Q: The target is the uncharacterized Rickettsia bellii protein RBE_1331, possibly just one domain of it: DLEYVDDDIYNYNGSSNINGCREVYDPYEKFNRKIFAFNSVLDYIFLRPLAVGYKNLTNDYMKARVNSFVGNIDMPLTAVNYGLQLNYDKTMKSVWRFIINTTLGIGGLFDVAGKVGLSSDRQTFGNTLAHYGVGPGPYLVLPIIGSTNARDMTDPIFTNYALNPLMYYTHKDFELSVLAVSKINDRYNVLSFSDYVMKNSLDPYATIRSALHQAREASVQYPKNFKCPKPKNVNSN

The starting design is an 81-residue minibinder: SKKIARFIQGLIKFAIDNTTNEEARAYLKELQKRDAAKFSDEEILMILGILFEAVPEGDNGDELMQVVQNSYIEFDEDANQ

Here is the predicted structure of the unmutated complex.
């Protein structure tokens, strides 16, 4: 389906390591643009106002506490995925980050583990698939959910099935509250960027597609023999 | 807010121009006469539903994005001061 070529995989912070593929494969661009436009309407009416409210009602200290909490909620999943990647150093760091920040950091509101040098980056099943050589596949915009790709569409499925027994025993109101806080926080973190793009870009769809692809590819690590896919028909990119 | 109300009026205009359903168009034309700040949740959901059906049927995604982008333009924000 996709033609594979040797390609330079770059670290976005320089050329010290090669990470990710430059080209985005967007064979469904016409459909994706329509869904993107509709998602932008919903964002403007519902999500953006909540993020602006969050921005104006909180100070930088509060925002840091929320960011730390949201990051801590991601650590069990991160540990599972690093374990599947056979990265036992990062697995143990993720486990200890969660234990320390949940206890000494009061549920994750304070990043105590970070102060003692326990670093770990968020990992999802998409990261695990990339570790085993699965490229991103077609770019997709899903209604309400937003921009993703074929590989990373597996992230919510994996999380639901891998962690569902744990979530079965928690209160549904708590789960919804955490989801809402996470979504508002994530939207706030890109508020300045998204506003700039919407005000200044001639093509917000393409600008955001490129930005999200680059950010995602920077977060994954492919095996050394991985070759980035190159679409046979580059006009559909 | 006033920004959202103006945005909803822009969506109504877009949907009137792009829907193929004459009953939906008539409904939207009646809403167009009213202040969007006073629309009920049910009326807003109906507008969004009509819009959702109109967008997938044509080459109008870029037009809808312009309605969205116009709401971000500094002139509209300044005009609402």
């Amino acid at each position: 389906d996709l033609e594979y070529v040797d390609d330079d995989i770059y670290n976005y912070n320089g050329s010290s390591n090669i990470n990710g593929c430059r080209e985005v494969y967007d064979p469904y661009e016409k459909f994706n643009r329509k869904i993107f436009a509709f998602n932008s309407v919903l964002d403007y009416i519902f999500l953006r106002p909540l993020a602006v409210g969050y921005k104006n009602l909180t100070n930088d200290y509060m925002k840091a506490r929320v960011n730390s909490f949201v990051g801590n909620i991601d650590m069990p999943l991160t540990a599972v995925n690093y374990g599947l990647q056979l990265n036992y150093d990062k697995t143990m760091k993720s486990v200890w980050r969660f234990i320390i920040n949940t206890t000494l950091g009061i549920g994750g509101l304070f990043d105590v583990a970070g102060k003692v040098g326990l670093s770990s980056d968020r990992q999802t099943f998409g990261n695990t698939l990339a570790h085993y050589g699965v490229g991103p596949g077609p770019y997709l915009v899903l209604p309400i959910i937003g921009s993703t790709n074929a590989r990373d569409m597996t992230d919510p499925i994996f999380t639901n099935y891998a962690l569902n027994p744990l979530m079965y025993y928690t209160h549904k109101d708590f789960e919804l509250s955490v989801l809402a806080v996470s979504k508002i926080n994530d939207r706030y973190n890109v508020l300045s960027f998204s506003d700039y793009v919407m005000k200044n870009s001639l093509d917000p769809y393409a600008t955001i597609r490129s930005a999200l692809h680059q950010a995602r590819e920077a977060s994954v690590q492919y095996p050394k023999n991985f070759k980035c896919p190159k679409p046979k028909n580059v006009n559909s990119n | 807010s006033k920004k959202i109300a103006r945005f909803i009026q822009g969506l109504i205009k877009f949907a009137i121009d792009n829907t193929t359903n004459e009953e939906a168009r008539a409904y939207l034309k009646e809403l167009q006469k009213r202040d969007a700040a006073k629309f009920s949740d049910e009326e807003i959901l109906m507008i969004l539903g009509i819009l959702f059906e109109a967008v997938p049927e044509g080459d109008n995604g870029d037009e809808l994005m312009q309605v969205v982008q116009n709401s971000y333009i500094e002139f509209d924000e300044d005009a609402n001061q």

Where do they meet?

A: Binder helices 1, 3 and 4 cover a mostly helical site. The target offers a hydrophobic patch around Phe38, Val41 and Ile45, bordered by Lys30, Arg33, Lys34 and Arg48, plus a stretch around Met198 and Pro204. All structures and binding changes here are computed predictions, not laboratory measurements.

Q: What does the binder mutation F52H do?

A: Predicted binding is reduced. In helix 3, histidine rests against target Phe38 as phenylalanine did, but a smaller, more polar ring probably suits that neighbor less well. Binder Leu51 also loses contact with target Val41.

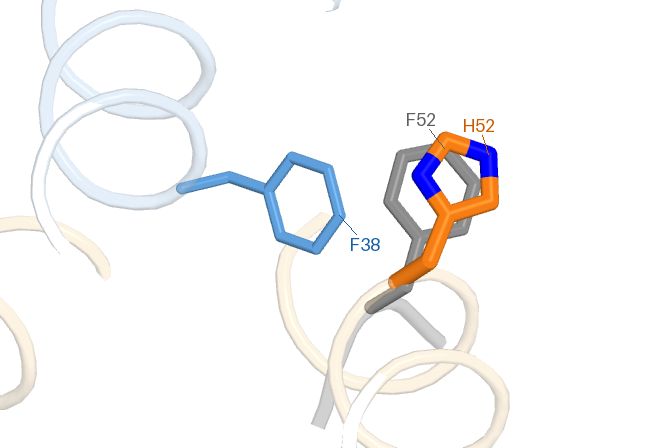
F52H beside target Phe38, with the old side chain gray, the new one orange and target residues blue. The close-ups each come from a single predicted structure, whose polar contacts are dashed; the text goes by what most predictions agree on, which may be fewer bonds.

Q: And G61F, in helix 4?

A: It is probably unfavorable in the prediction. Glycine only grazes target Lys34 and Ala37, whereas phenylalanine lies against Arg33 and Lys34. Elsewhere, binder Leu48 and Val68 lose target Leu42 and Val41, respectively, which may offset the added contact.

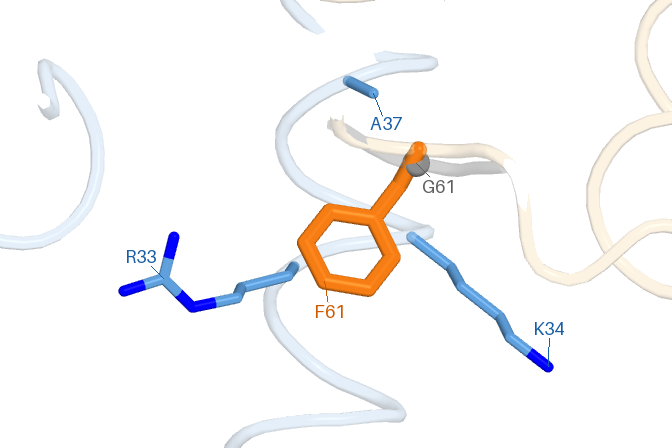
G61F with target Arg33, Lys34 and Ala37.

Q: How does V68S fare?

A: Predicted affinity is lower. This helix 4 valine sits against target Ser40 and Val41. Serine forms a hydrogen bond to Ser40, which apparently does not repay the lost nonpolar contact.

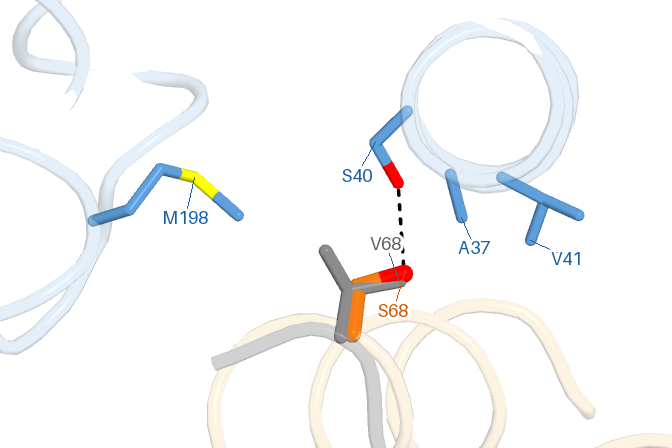
V68S among target Ala37, Ser40, Val41 and Met198.

Q: What about G61I?

A: Predicted binding is essentially unchanged from the starting design, still the best design so far. Isoleucine reaches target Arg33 and Lys34, where glycine offers almost nothing, so simply filling this space seems insufficient.

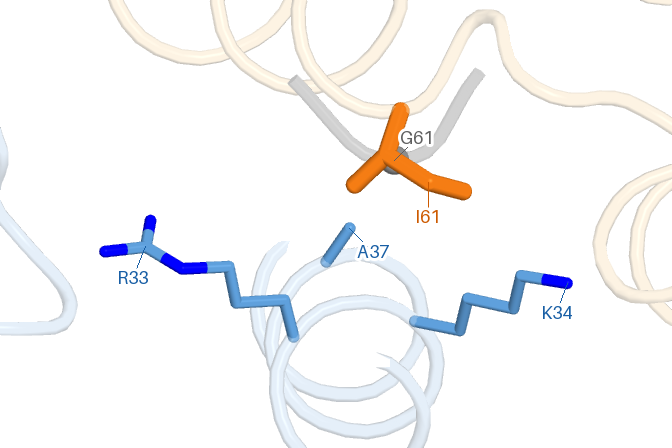
G61I near target Arg33, Lys34 and Ala37.

Q: And G61E?

A: Predicted binding is improved, and this variant becomes the best design so far. Glutamate lies along target Lys30, Arg33 and Lys34 and forms salt bridges with both lysines, while the backbone of binder Val55 gains a hydrogen bond to Lys34. Since phenylalanine and isoleucine reach this basic patch without benefit, complementary charge is the likely explanation.

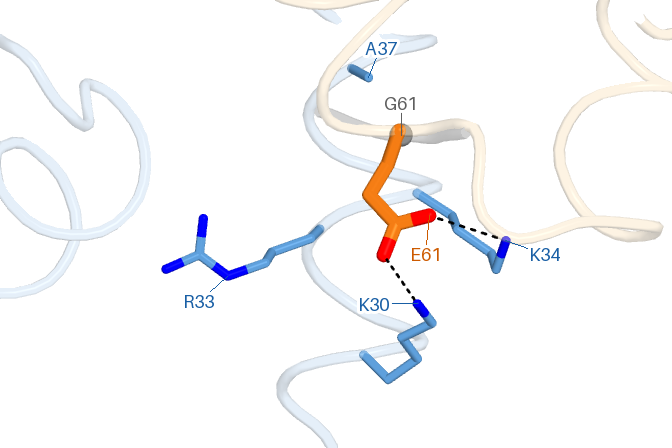
G61E with target Lys30, Arg33, Lys34 and Ala37.

Q: With G61E in place, what does Q69K do?

A: It makes little difference to predicted affinity. The helix 4 glutamine hydrogen-bonds to the backbone of target Met198 and Ser201 and touches Pro204. Lysine keeps the Ser201 and Pro204 interactions, suggesting that the bond to Met198 is dispensable.

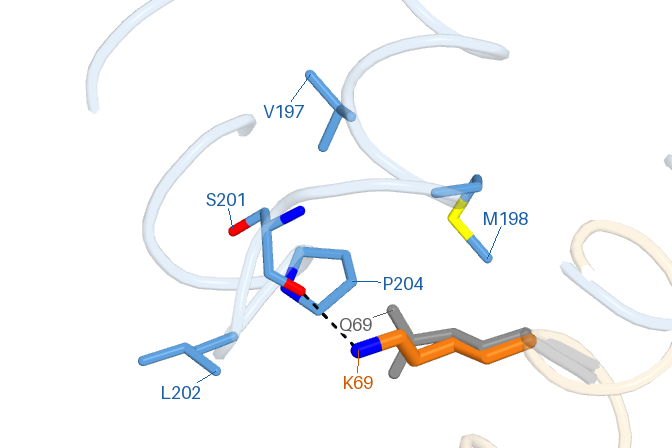
Q69K with target Val197, Met198, Ser201, Leu202 and Pro204.

Q: And Q69T at the same position?

A: Again, predicted binding is about the same. The shorter threonine gives up glutamine's hydrogen bonds and only brushes target Met198 and Pro204. A hydrogen bond visible in a model need not contribute much, perhaps because water can satisfy the same groups.

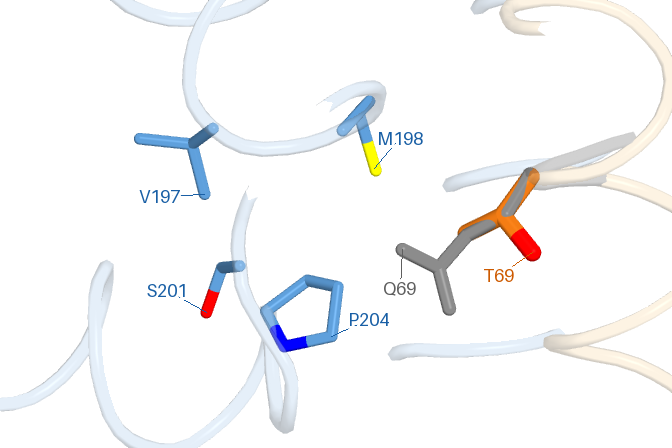
Q69T near target Val197, Met198, Ser201 and Pro204.

Q: What happens with I8Y+Q69M+D76E?

A: The combination is computed to be roughly neutral and is not kept. In helix 1, Tyr8 reaches target Ile45, where isoleucine had no steady partner. In helix 4, Met69 retains target Pro204 without the hydrogen bonds, and Glu76 loses aspartate's salt bridge to target Lys199. These effects may cancel, or each may be small.

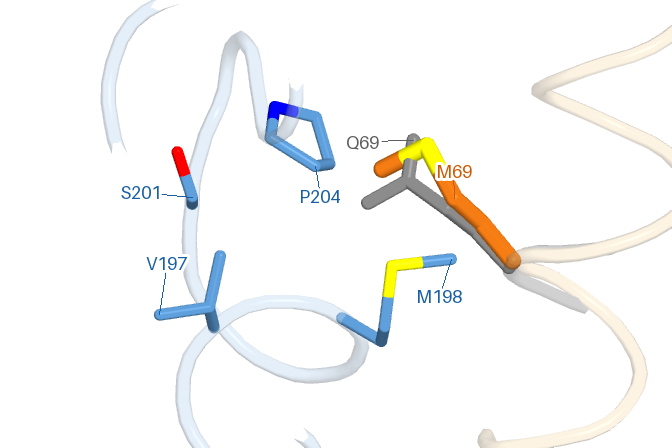
Q69M with target Val197, Met198, Ser201 and Pro204.

Q: How about F75E?

A: Predicted affinity is slightly higher, so the best design so far now carries G61E+F75E. The helix 4 phenylalanine has no consistent target contact. Glutamate lies against target Tyr44, hydrogen-bonds to it and forms a salt bridge with Arg48, plausibly a better match for this polar edge of the site.

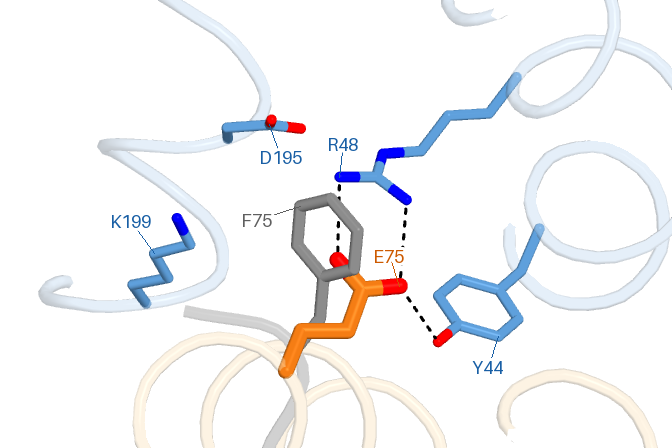
F75E with target Tyr44, Arg48, Asp195 and Lys199.

Q: What does K3H+Q9K+L48H do on that background?

A: It reduces predicted binding. In helix 1, position 3 still only skims target Tyr44, and position 9 still lacks a steady partner. In helix 3, Leu48 contacts target Leu42 and Phe46, while His48 meets Phe38, Val41 and Leu42 and hydrogen-bonds to the Phe38 backbone. Binder Gly58 and Asp59 also lose their bonds to target Lys34 and Lys30. A polar ring in the hydrophobic patch is a reasonable suspect, but this variant does not isolate it.

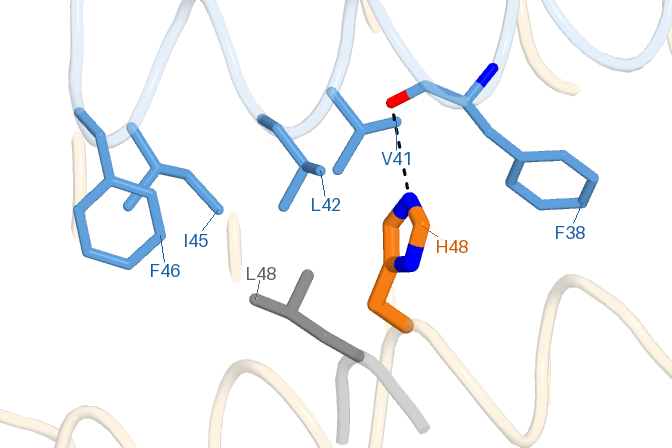
L48H among target Phe38, Val41, Leu42, Ile45 and Phe46.

Q: And D59W, in the loop before helix 4?

A: This mutation is computed to be unfavorable. Aspartate forms a salt bridge with target Lys30. Tryptophan instead leans on target Lys34 and Ala37, with a backbone hydrogen bond to Lys34, while binder Val55 and Gly58 lose theirs to that lysine. Both the missing charge and the rearranged contacts may matter.

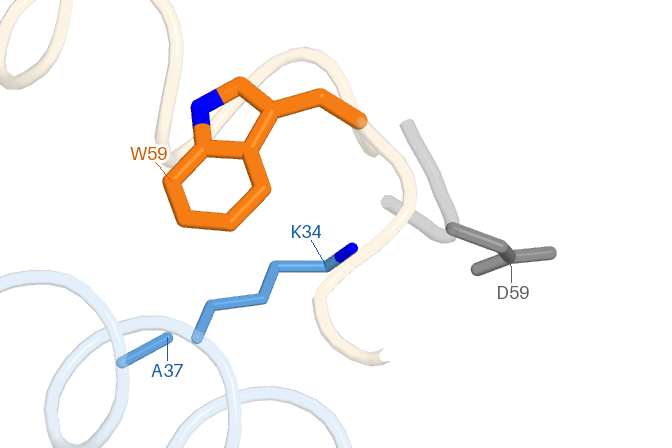
D59W with target Lys34 and Ala37, the old binder superimposed on the new pose.

Q: What is the effect of M65H?

A: Predicted affinity is lower. This helix 4 methionine nestles among target Phe36, Ala37, Ser40, Met198 and Pro204. Histidine keeps those neighbors and hydrogen-bonds to Ser40, so the contacts alone do not explain the result. A flexible, nonpolar chain may better suit this largely hydrophobic pocket.

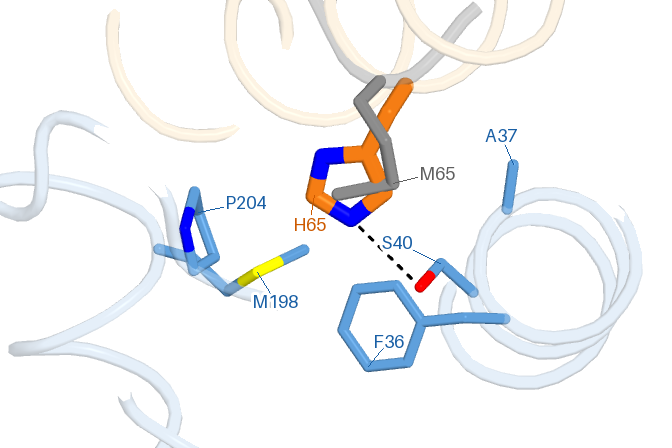
M65H among target Phe36, Ala37, Ser40, Met198 and Pro204.

Q: And F7L, in helix 1?

A: Predicted binding holds about level, and phenylalanine stays. Leucine no longer reaches target Val41 but still covers Tyr44 and Ile45, so an aromatic ring does not appear essential here.

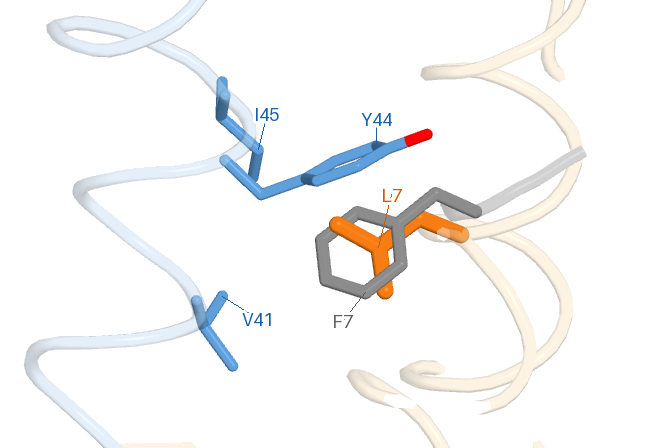
F7L beside target Val41, Tyr44 and Ile45.

Q: What about S71L?

A: Predicted binding is greatly reduced. Both serine and leucine touch target Tyr44 from helix 4, but with leucine, binder Glu75 loses its contact and hydrogen bond with that tyrosine. The larger side chain may crowd Tyr44, although the contacts do not fully account for so large a drop.

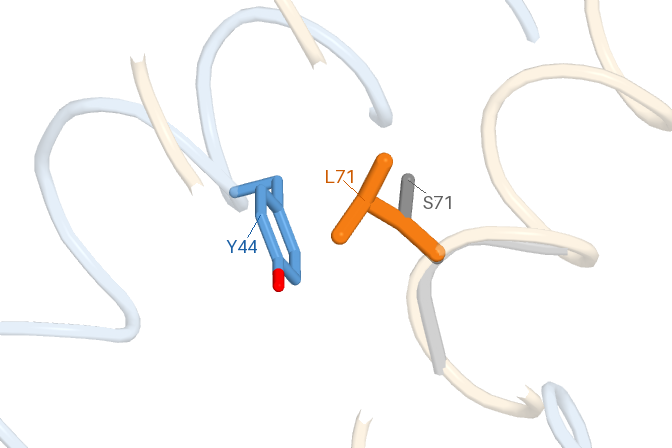
S71L beside target Tyr44.

Q: How does K3H+I8L+P56M fare?

A: Predicted affinity is higher, and all three mutations join the best design so far. His3, like the lysine, scarcely reaches target Tyr44, and Leu8 just brushes target Ile45. In helix 3, Pro56 only grazes target Lys34, whereas methionine settles against Phe31, Lys34 and Ile35. Binder Leu51 also gains target Phe38 and Val41, and binder Phe52 gains Ile35. Wider hydrophobic coverage is a plausible cause, but the credit belongs to the combination.

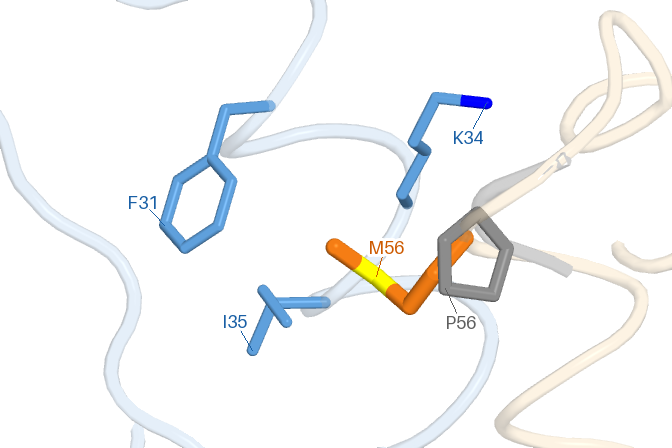
P56M with target Phe31, Lys34 and Ile35.

Q: And L48V on that design?

A: Predicted binding is practically unchanged, so leucine stays. Valine keeps target Leu42 and trades Phe46 for Phe38. The patch seems to tolerate a smaller side chain that is still nonpolar.

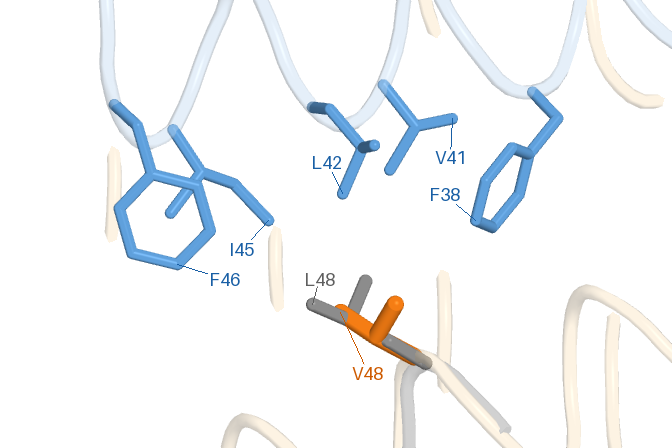
L48V among target Phe38, Val41, Leu42, Ile45 and Phe46.

Q: Which design ranks highest overall?

A: The variant carrying K3H+I8L+P56M+G61E+F75E, whose predicted binding is greatly improved over the start and whose interface is modelled with confidence: SKHIARFLQGLIKFAIDNTTNEEARAYLKELQKRDAAKFSDEEILMILGILFEAVMEGDNEDELMQVVQNSYIEEDEDANQ

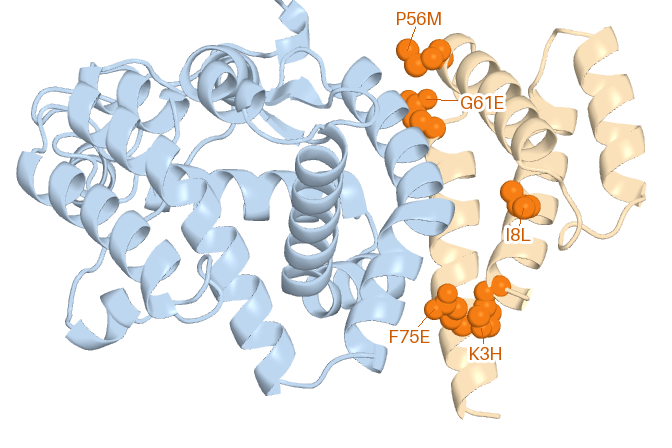
The whole final complex, with the target pale blue, the binder pale orange and the side chains of K3H+I8L+P56M+G61E+F75E as orange spheres.

Q: What does this target want from a binder?

A: The predictions favor a nonpolar center with acidic edges. Binder Phe7, Leu11, Leu48, Leu51, Phe52, Leu64 and Val68 cover the patch around target Phe38 and Val41, while binder Met65 and Tyr72 reach across to target Met198. Binder Met56 extends the coverage to target Phe31 and Ile35, though it is assessed only in combination. At the edges, the favored residues are binder Asp59 and Glu61 facing the target's Lys30 and Lys34 patch and, more modestly, binder Glu75 facing target Tyr44 and Arg48.

Binder position 69 is tolerant, and positions 7 and 48 accept smaller hydrophobic residues. The predictions disfavor histidine at 52 or 65, serine at 68, tryptophan in place of the acid at 59 and, most strongly, leucine in place of the small serine at 71.